The binder covers a mixed surface on an OmpR/PhoB-type domain-containing protein from Colwelliaceae. On one side, short strands and their neighboring loops present leucine, valine, isoleucine and phenylalanine side chains. On the other, helices offer a more polar patch that includes asparagine and arginine. The design is a helical minibinder of 87 residues that meets this surface mainly with its first and third helices.

Target sequence: MLTKEQQLPVDKLLIAQVELSFLNRSVIFLEQPISTTGLEFNLLALLMNHAGSLVIREVIAERIFQRKLAHCDKSINSHMANLRKKLLVISKRTVIKTVKGRGYIFLKP

Starting binder: SRREELRRLRASLLEPFRELVYGEGGLSPEERTRRVREAVAELARVSPYEALRSLYFFRAVLKHYGGSEALRALIDRFIAEVKRAQQ

A model of the two together, with the target as the first chain:
């Protein structure tokens, strides 16, 4: 149990300098706001939920697109590329690693 | 609109979840658990997908900020309950 001075912010998730706000659905990276689509926010949230671990494309298809992978392959690629580009504007540090043919990893420093 | 309703229902999870995590009210553990379950169920009736997203977000918060194993297991139970309701 946490003390009152150390109560966790139940509406925020901060990992590797990427902060998500649950209520506002906003993203901040290295203290700079990033404008994301709803799908980009959801993709980032899913990967951060599993930070350091591979999230396979089938899981992304199910949880983000509510479809089998065969029906959303190109959408996964497109949205992930757009999300990664937005992160790269702020820092050259690799935040999301692609594991070819398998999925993606949100990297912890 | 549907988007406004979903935002309101998502927001309604925060106080019950905060109460569950910090346990500062006069409610029993069972009552705190019931409040979260009921708020999740209401969101799930409109969108099971948004209910699951919310629960996964809360699970990530607990994992990375040091929530107890008991709390994380309880969130996993709520996730299972939402998934079973979709069958």
């Amino acid at each position: 149990m946490l003390t009152k001075e150390q109560q966790l912010p139940v509406d925020k998730l901060l990992i590797a300098q990427v902060e998500l706000s649950f209520l506002n659905r906003s993203v901040i990276f290295l203290e700079q706001p990033i404008s994301t689509t709803g799908l980009e926010f959801n993709l980032l949230a899913l990967l951060m939920n599993h930070a350091g671990s591979l999230v396979i494309r089938e899981v992304i298809a199910e949880r983000i697109f509510q479809r089998k992978l065969a029906h959303c392959d190109k959408s996964i690629n497109s949205h992930m590329a757009n999300l990664r580009k937005k992160l790269l504007v702020i820092s050259k540090r690799t935040v999301i690693k692609t594991v070819k043919g398998r999925g993606y990893i949100f990297l912890k420093p | 609109s549907r988007r406004e309703e979903l935002r309101r229902l998502r927001a309604s999870l925060l106080e019950p979840f905060r109460e569950l995590v910090y346990g500062e009210g006069g409610l029993s553990p069972e009552e705190r658990t019931r409040r979260v379950r009921e708020a999740v169920a209401e969101l799930a009736r409109v969108s099971p997908y948004e209910a699951l997203r919310s629960l996964y977000f809360f699970r990530a918060v607990l994992k990375h900020y040091g929530g107890s194993e008991a709390l994380r297991a309880l969130i996993d139970r709520f996730i299972a309950e939402v998934k079973r309701a979709q069958q």

All structures and effects described here are computed, not measured: each complex is predicted and then judged at its interface. Every step mutates the current lead, the best design so far, and is compared with it.

Step 1 is Phe57→Val, in the binder's third helix, and predicted affinity is far lower. The phenylalanine ring lies among target Asp11, Lys12, Leu13, Leu20 and Phe22. With valine the model cannot place the binder reliably, so there are no new contacts to read. A short, branched side chain probably cannot fill the space the ring occupies. The starting design remains the current lead.

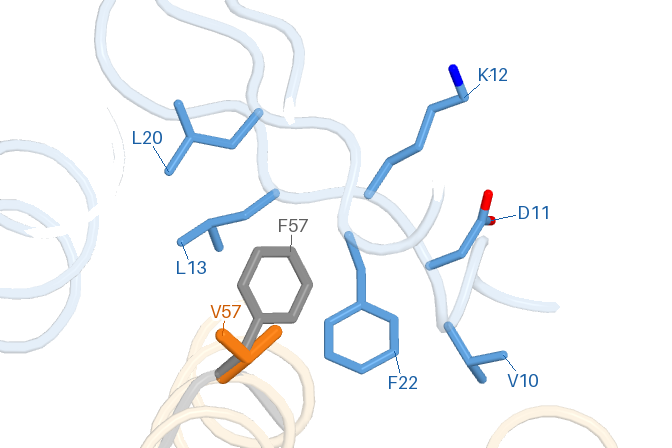
Phe57→Val, with the variant laid onto the earlier pose, the old side chain in gray, the new one in orange, and target residues including Leu13, Leu20 and Phe22 in blue. Only one of the repeated predictions is pictured each time, with dashes for its possible hydrogen bonds; the text counts only contacts that most of the models share.

Step 2, Tyr22→Asn in the first helix, is predicted to boost binding greatly. Tyrosine rests against target Gln7 and Leu8 and hydrogen-bonds to the Leu8 backbone. Asparagine keeps that bond and the Gln7 contact while giving up the packing on Leu8. Nearby contacts rearrange: binder Arg10 gains a hydrogen bond to the backbone of target Phe22, and binder Leu14 trades target Phe22 for Val10. The smaller side chain may let the helix settle more comfortably against the loop. This variant becomes the current lead.

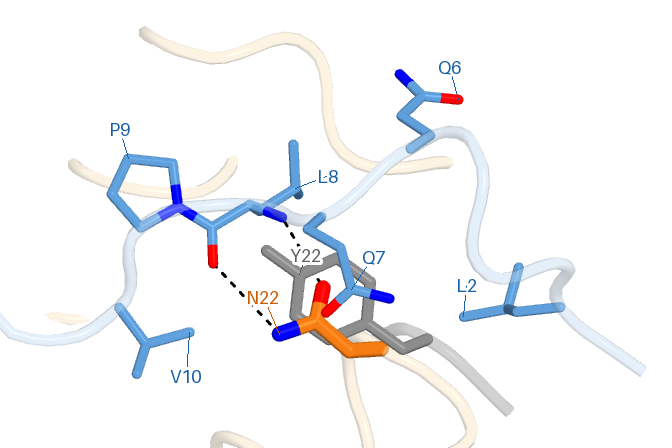
Tyr22→Asn beside target Gln7, Leu8, Pro9 and Val10.

With Leu14→Trp in step 3, also in the first helix, predicted affinity decreases sharply. Leucine touches target Val10, Asp11 and Leu23. Tryptophan reaches target Leu8, Phe22 and Leu23 and hydrogen-bonds to the backbone at Pro9 and Val10, but the binder shifts. Its Arg10 loses hold of target Phe22, and its Phe17 moves from target Val10 to Leu8. The bulky indole seems to make its contacts at the expense of the overall fit, and it is not kept.

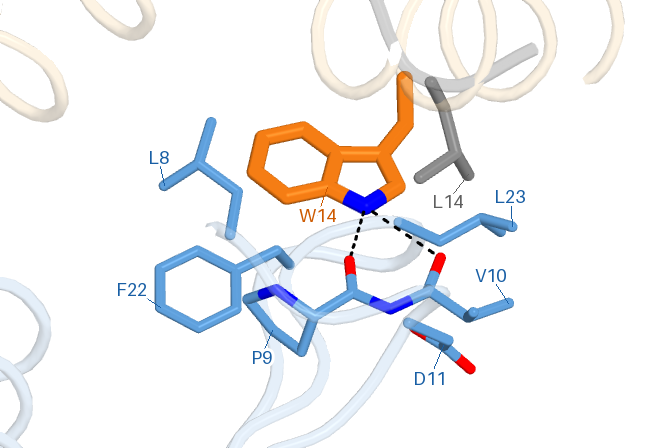
Leu14→Trp with target Leu8, Pro9, Val10, Phe22 and Leu23.

Step 4 tries Leu14→Phe, and the design ranks better. Phenylalanine retains the contacts with target Val10, Asp11 and Leu23 and adds Phe22, although binder Ser54 and Phe58 lose touch with that residue. A single ring plausibly spans the target's two loops better than leucine, without the displacement seen with tryptophan. The mutation is carried forward.

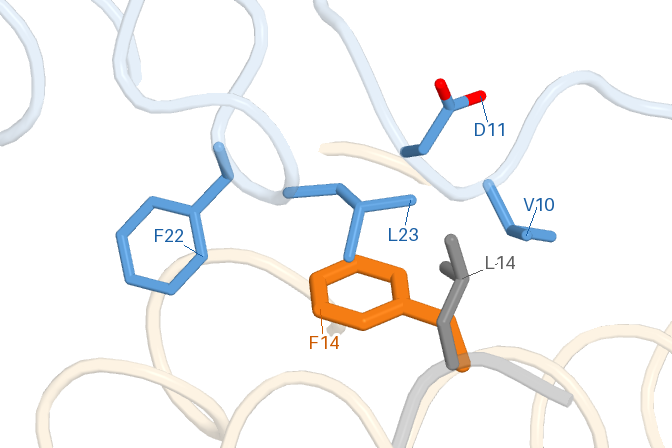
Leu14→Phe among target Val10, Asp11, Phe22 and Leu23.

Step 5 combines Gly23→Glu + Arg53→Gln + Arg59→Gln, and predicted affinity increases. Binder position 23, in a loop, makes no lasting contact before or after. In the third helix, Gln53 keeps the arginine's contact with target Asn42 and its hydrogen bond to the Arg63 backbone, but no longer reaches Phe22. Binder Arg59 sits near the likewise positive target Arg63, whereas Gln59 is neutral and hydrogen-bonds to target Asn49. Binder Tyr49 also gains hydrogen bonds to target Asn42 and the Ile64 backbone. Relief of charge repulsion is a reasonable explanation, though no single mutation can take the credit. All three enter the current lead.

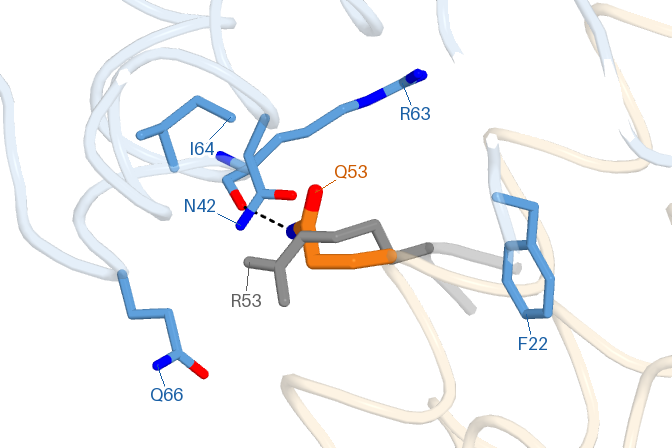
Arg53→Gln with target Phe22, Asn42, Arg63, Ile64 and Gln66.

Step 6 repeats Phe57→Val in this new background, and by the model the variant is much less likely to bind. Phenylalanine contacts target Asp11, Leu13, Leu20, Phe22 and Phe41, while valine reaches only Phe22. This supports the inference that the largely hydrophobic pocket needs a big side chain, even after gains elsewhere. Phe57 stays.

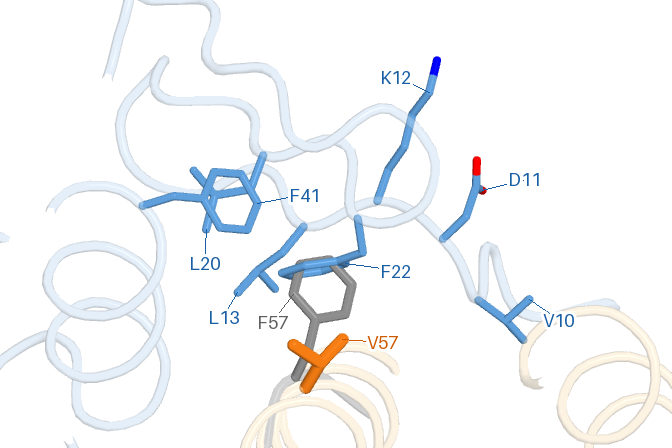
Phe57→Val facing target Asp11, Leu13, Leu20, Phe22 and Phe41.

In step 7, Ala60→Ser in the third helix leaves predicted affinity about the same. Alanine touches target Asn49. Serine adds a hydrogen bond to it and a contact with target Leu13, while binder Lys63 stops resting against Asn49. A new hydrogen bond often yields little, since both partners must give up bonds to water, and that may be the case here. The current lead is unchanged.

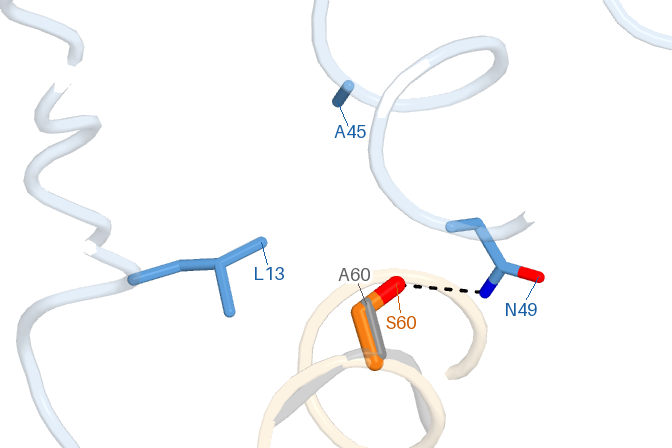
Ala60→Ser near target Leu13, Ala45 and Asn49.

Step 8 reverses a charge in the fourth helix with Lys83→Glu, and the design ranks about level. Lysine only grazes target Glu62, and glutamate has no persistent partner. The position appears too peripheral for its charge to matter, and the mutation is dropped.

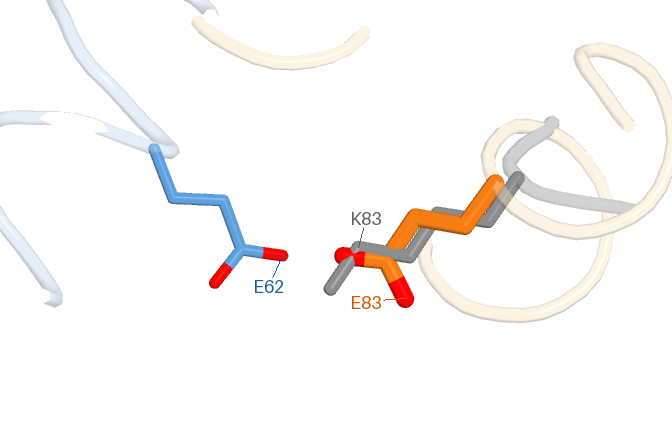
Lys83→Glu and target Glu62.

Phe58→Ile, in step 9, has little effect on predicted binding. This third-helix phenylalanine leans on target Phe22, and isoleucine loses that contact. Elsewhere, binder Tyr65 picks up target Leu8 but loses a hydrogen bond to the Lys12 backbone. Unlike its neighbor at 57, the ring at 58 seems dispensable, though with no gain from replacing it, it remains.

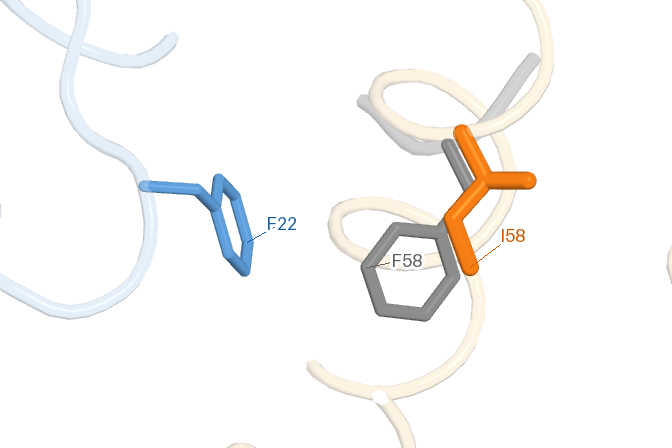
Phe58→Ile next to target Phe22.

Step 10 brings Arg10→Thr + Ala11→Arg + Lys83→Glu, and predicted affinity is essentially unchanged. In the first helix, Thr10 still touches target Phe22 but leaves target Arg25, removing both a contact and a close pairing of positive charges. Binder Arg11, like alanine, just brushes target Leu23, and Glu83 makes no stable contact. Lost packing may offset reduced repulsion, but the combination cannot establish that. None of the three is kept.

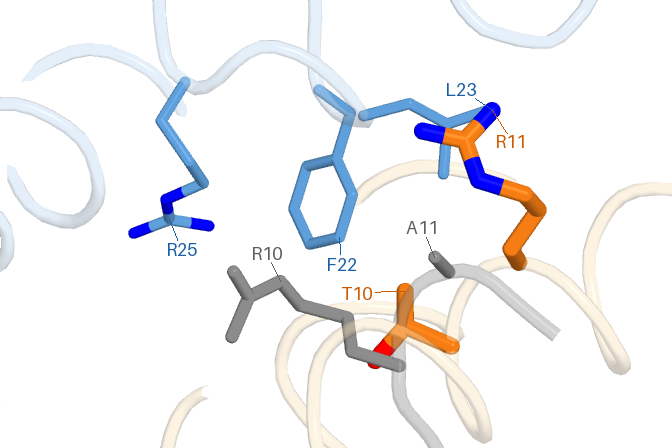
Arg10→Thr + Ala11→Arg with target Phe22, Leu23 and Arg25.

After Phe14→His + Gln53→Met + His64→Asn in step 11, the design is about as likely to bind, by the model. Binder His14 holds target Asp11, Phe22 and Leu23 but not Val10. Met53 stays against target Asn42 without the hydrogen bond to the Arg63 backbone. Asn64, in the third helix, reproduces histidine's contacts with target Leu13 and Ile15 and its hydrogen bond to the backbone of target Leu14. Each replacement preserves much of the old role, which may explain the tie, although opposing effects could also cancel. The current lead stands.

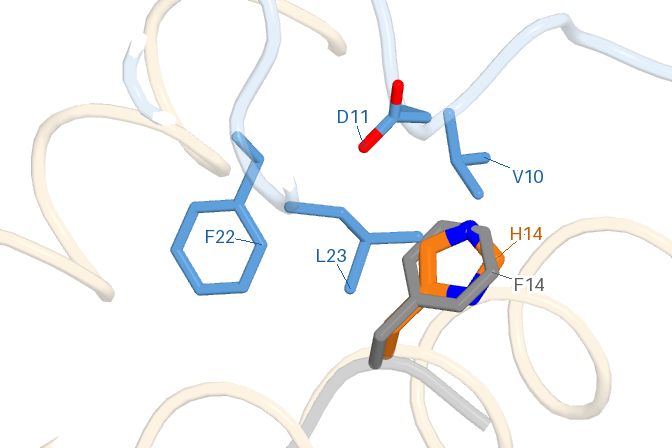
Phe14→His among target Val10, Asp11, Phe22 and Leu23.

Step 12, Ser54→Glu in the third helix, is predicted to diminish binding greatly. Both side chains touch target Phe22, but with glutamate present, binder Arg10 loses its packing against target Phe22 and Arg25, and binder Phe57 loses target Phe41. Some of these losses also occur in neutral steps, so the contacts explain the drop only partly. A longer, charged side chain is probably costly to accommodate beside the target's aromatic ring. Serine is retained.

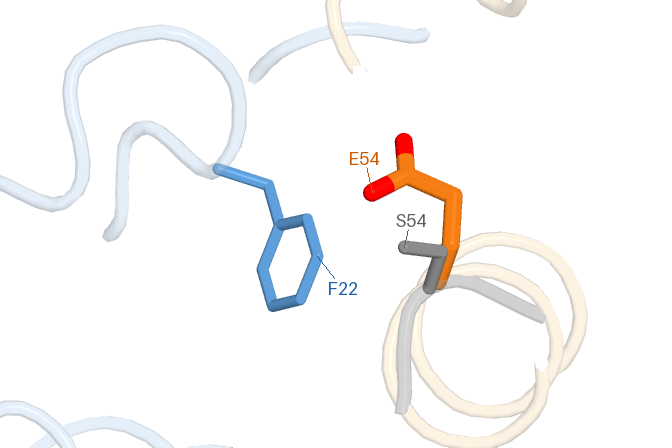
Ser54→Glu against target Phe22.

Step 13 tests Ala11→Arg alone, and predicted affinity holds steady. Where alanine scarcely reaches target Leu23, arginine now lies against it and hydrogen-bonds to its backbone. The cost of ordering a long, flexible side chain may cancel the benefit, and the mutation is not adopted.

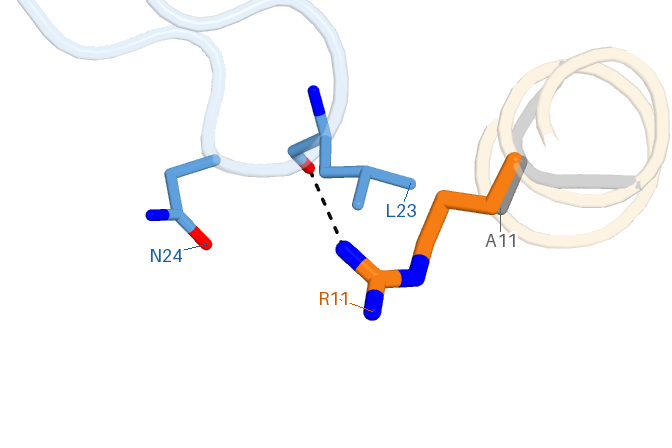
Ala11→Arg beside target Leu23 and Asn24.

With Glu50→Asp in step 14, the ranking hardly moves. Neither side chain at this third-helix position engages the target consistently, and the negative charge is conserved, so the interface presumably feels little difference. The current lead keeps glutamate.

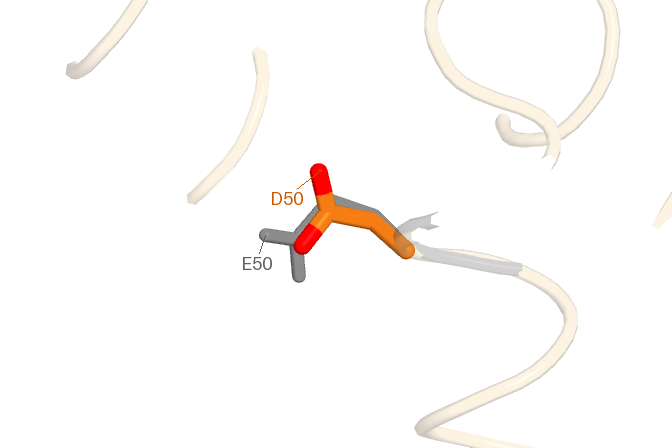
Glu50→Asp, with no target residue close enough to be drawn.

Step 15 is Phe57→Tyr, and predicted affinity is much the same. Tyrosine keeps the ring contacts with target Leu13, Leu20, Phe22 and Phe41, loses Asp11, and hydrogen-bonds to the backbone at Leu13, Leu20 and Phe22. Set beside valine, this suggests that filling the pocket is what counts, while the new bonds may only repay the cost of burying a hydroxyl. Phenylalanine remains in place.

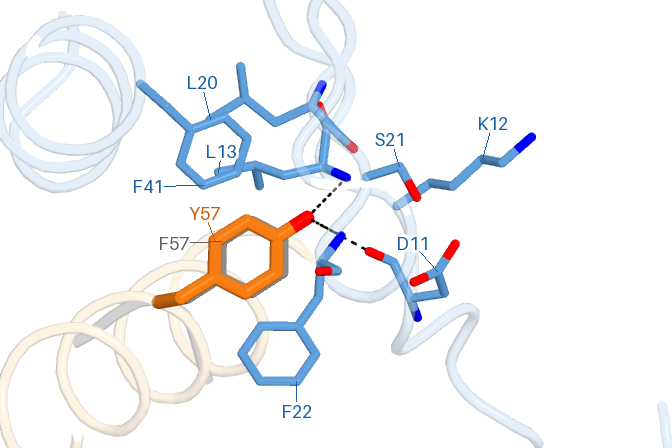
Phe57→Tyr surrounded by target Leu13, Leu20, Phe22 and Phe41.

In step 16, Phe58→Trp is predicted neither to boost nor to diminish binding appreciably. Tryptophan maintains the contact with target Phe22 and adds a hydrogen bond to the Val10 backbone, while binder Val61 moves from target Val10 to Leu13. Since isoleucine also ties, position 58 appears to accept hydrophobic side chains of quite different sizes. The mutation is set aside.

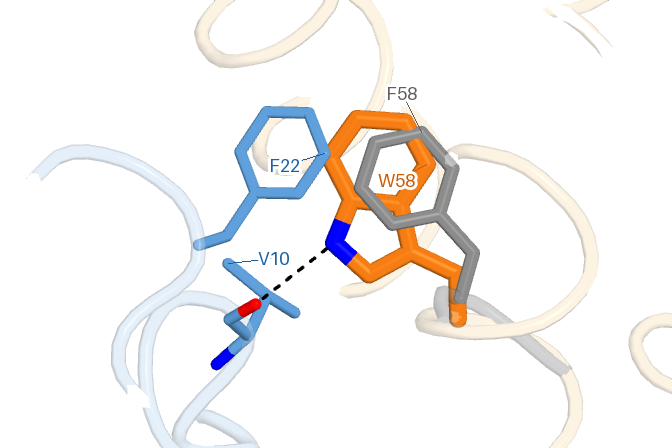
Phe58→Trp with target Val10 and Phe22.

Step 17 makes His64→Arg, which ranks on a par with the current lead and does not replace it. Arginine, like histidine and asparagine, lies against target Leu13 and Ile15 and hydrogen-bonds to the backbone of target Leu14. Several polar side chains seem able to serve this strand.

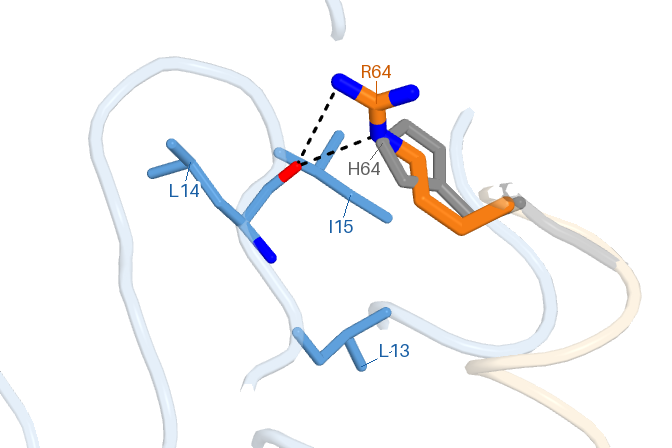
His64→Arg along target Leu13, Leu14 and Ile15.

The best design overall is the one from step 5, carrying Leu14→Phe + Tyr22→Asn + Gly23→Glu + Arg53→Gln + Arg59→Gln. Its predicted affinity is far higher than that of the starting binder, and its interface is modelled with confidence.

Final binder: SRREELRRLRASLFEPFRELVNEEGGLSPEERTRRVREAVAELARVSPYEALQSLYFFQAVLKHYGGSEALRALIDRFIAEVKRAQQ

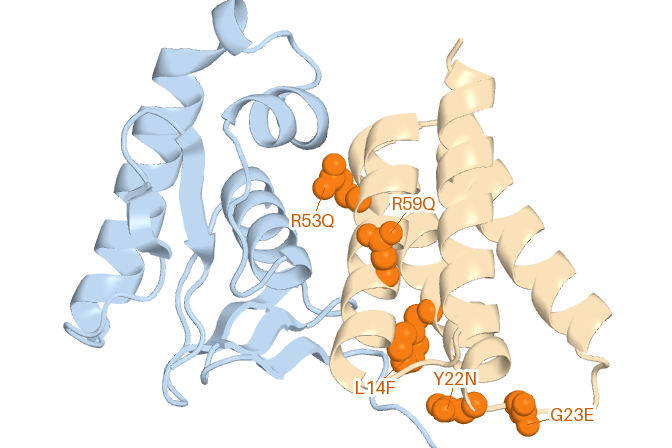
The whole final complex, with the target in pale blue, the binder in pale orange, and side chains that differ from the start as orange spheres.

Against this target, the predictions favor an aromatic ring, phenylalanine or tyrosine, at binder position 57, filling the pocket formed by target Leu13, Leu20, Phe22 and Phe41. On the first helix they favor phenylalanine at 14, bridging target Val10 and Phe22, and a compact asparagine at 22 that bonds to the backbone of target Leu8. Facing target Asn42, Asn49 and Arg63, neutral glutamines at binder positions 53 and 59 are favored over arginines, with the caveat that they arrive together with Glu23.

The changes to avoid, by the model, are a small side chain such as valine at 57, one as bulky as tryptophan at 14, and glutamate in place of the small serine at 54. Binder positions 11, 50, 58, 60, 64 and 83 tolerate the substitutions tried, and extra hydrogen bonds at 11, 57, 58 and 60 bring no clear predicted gain. The predictions reward a side chain that fits its site more than one that simply adds contacts.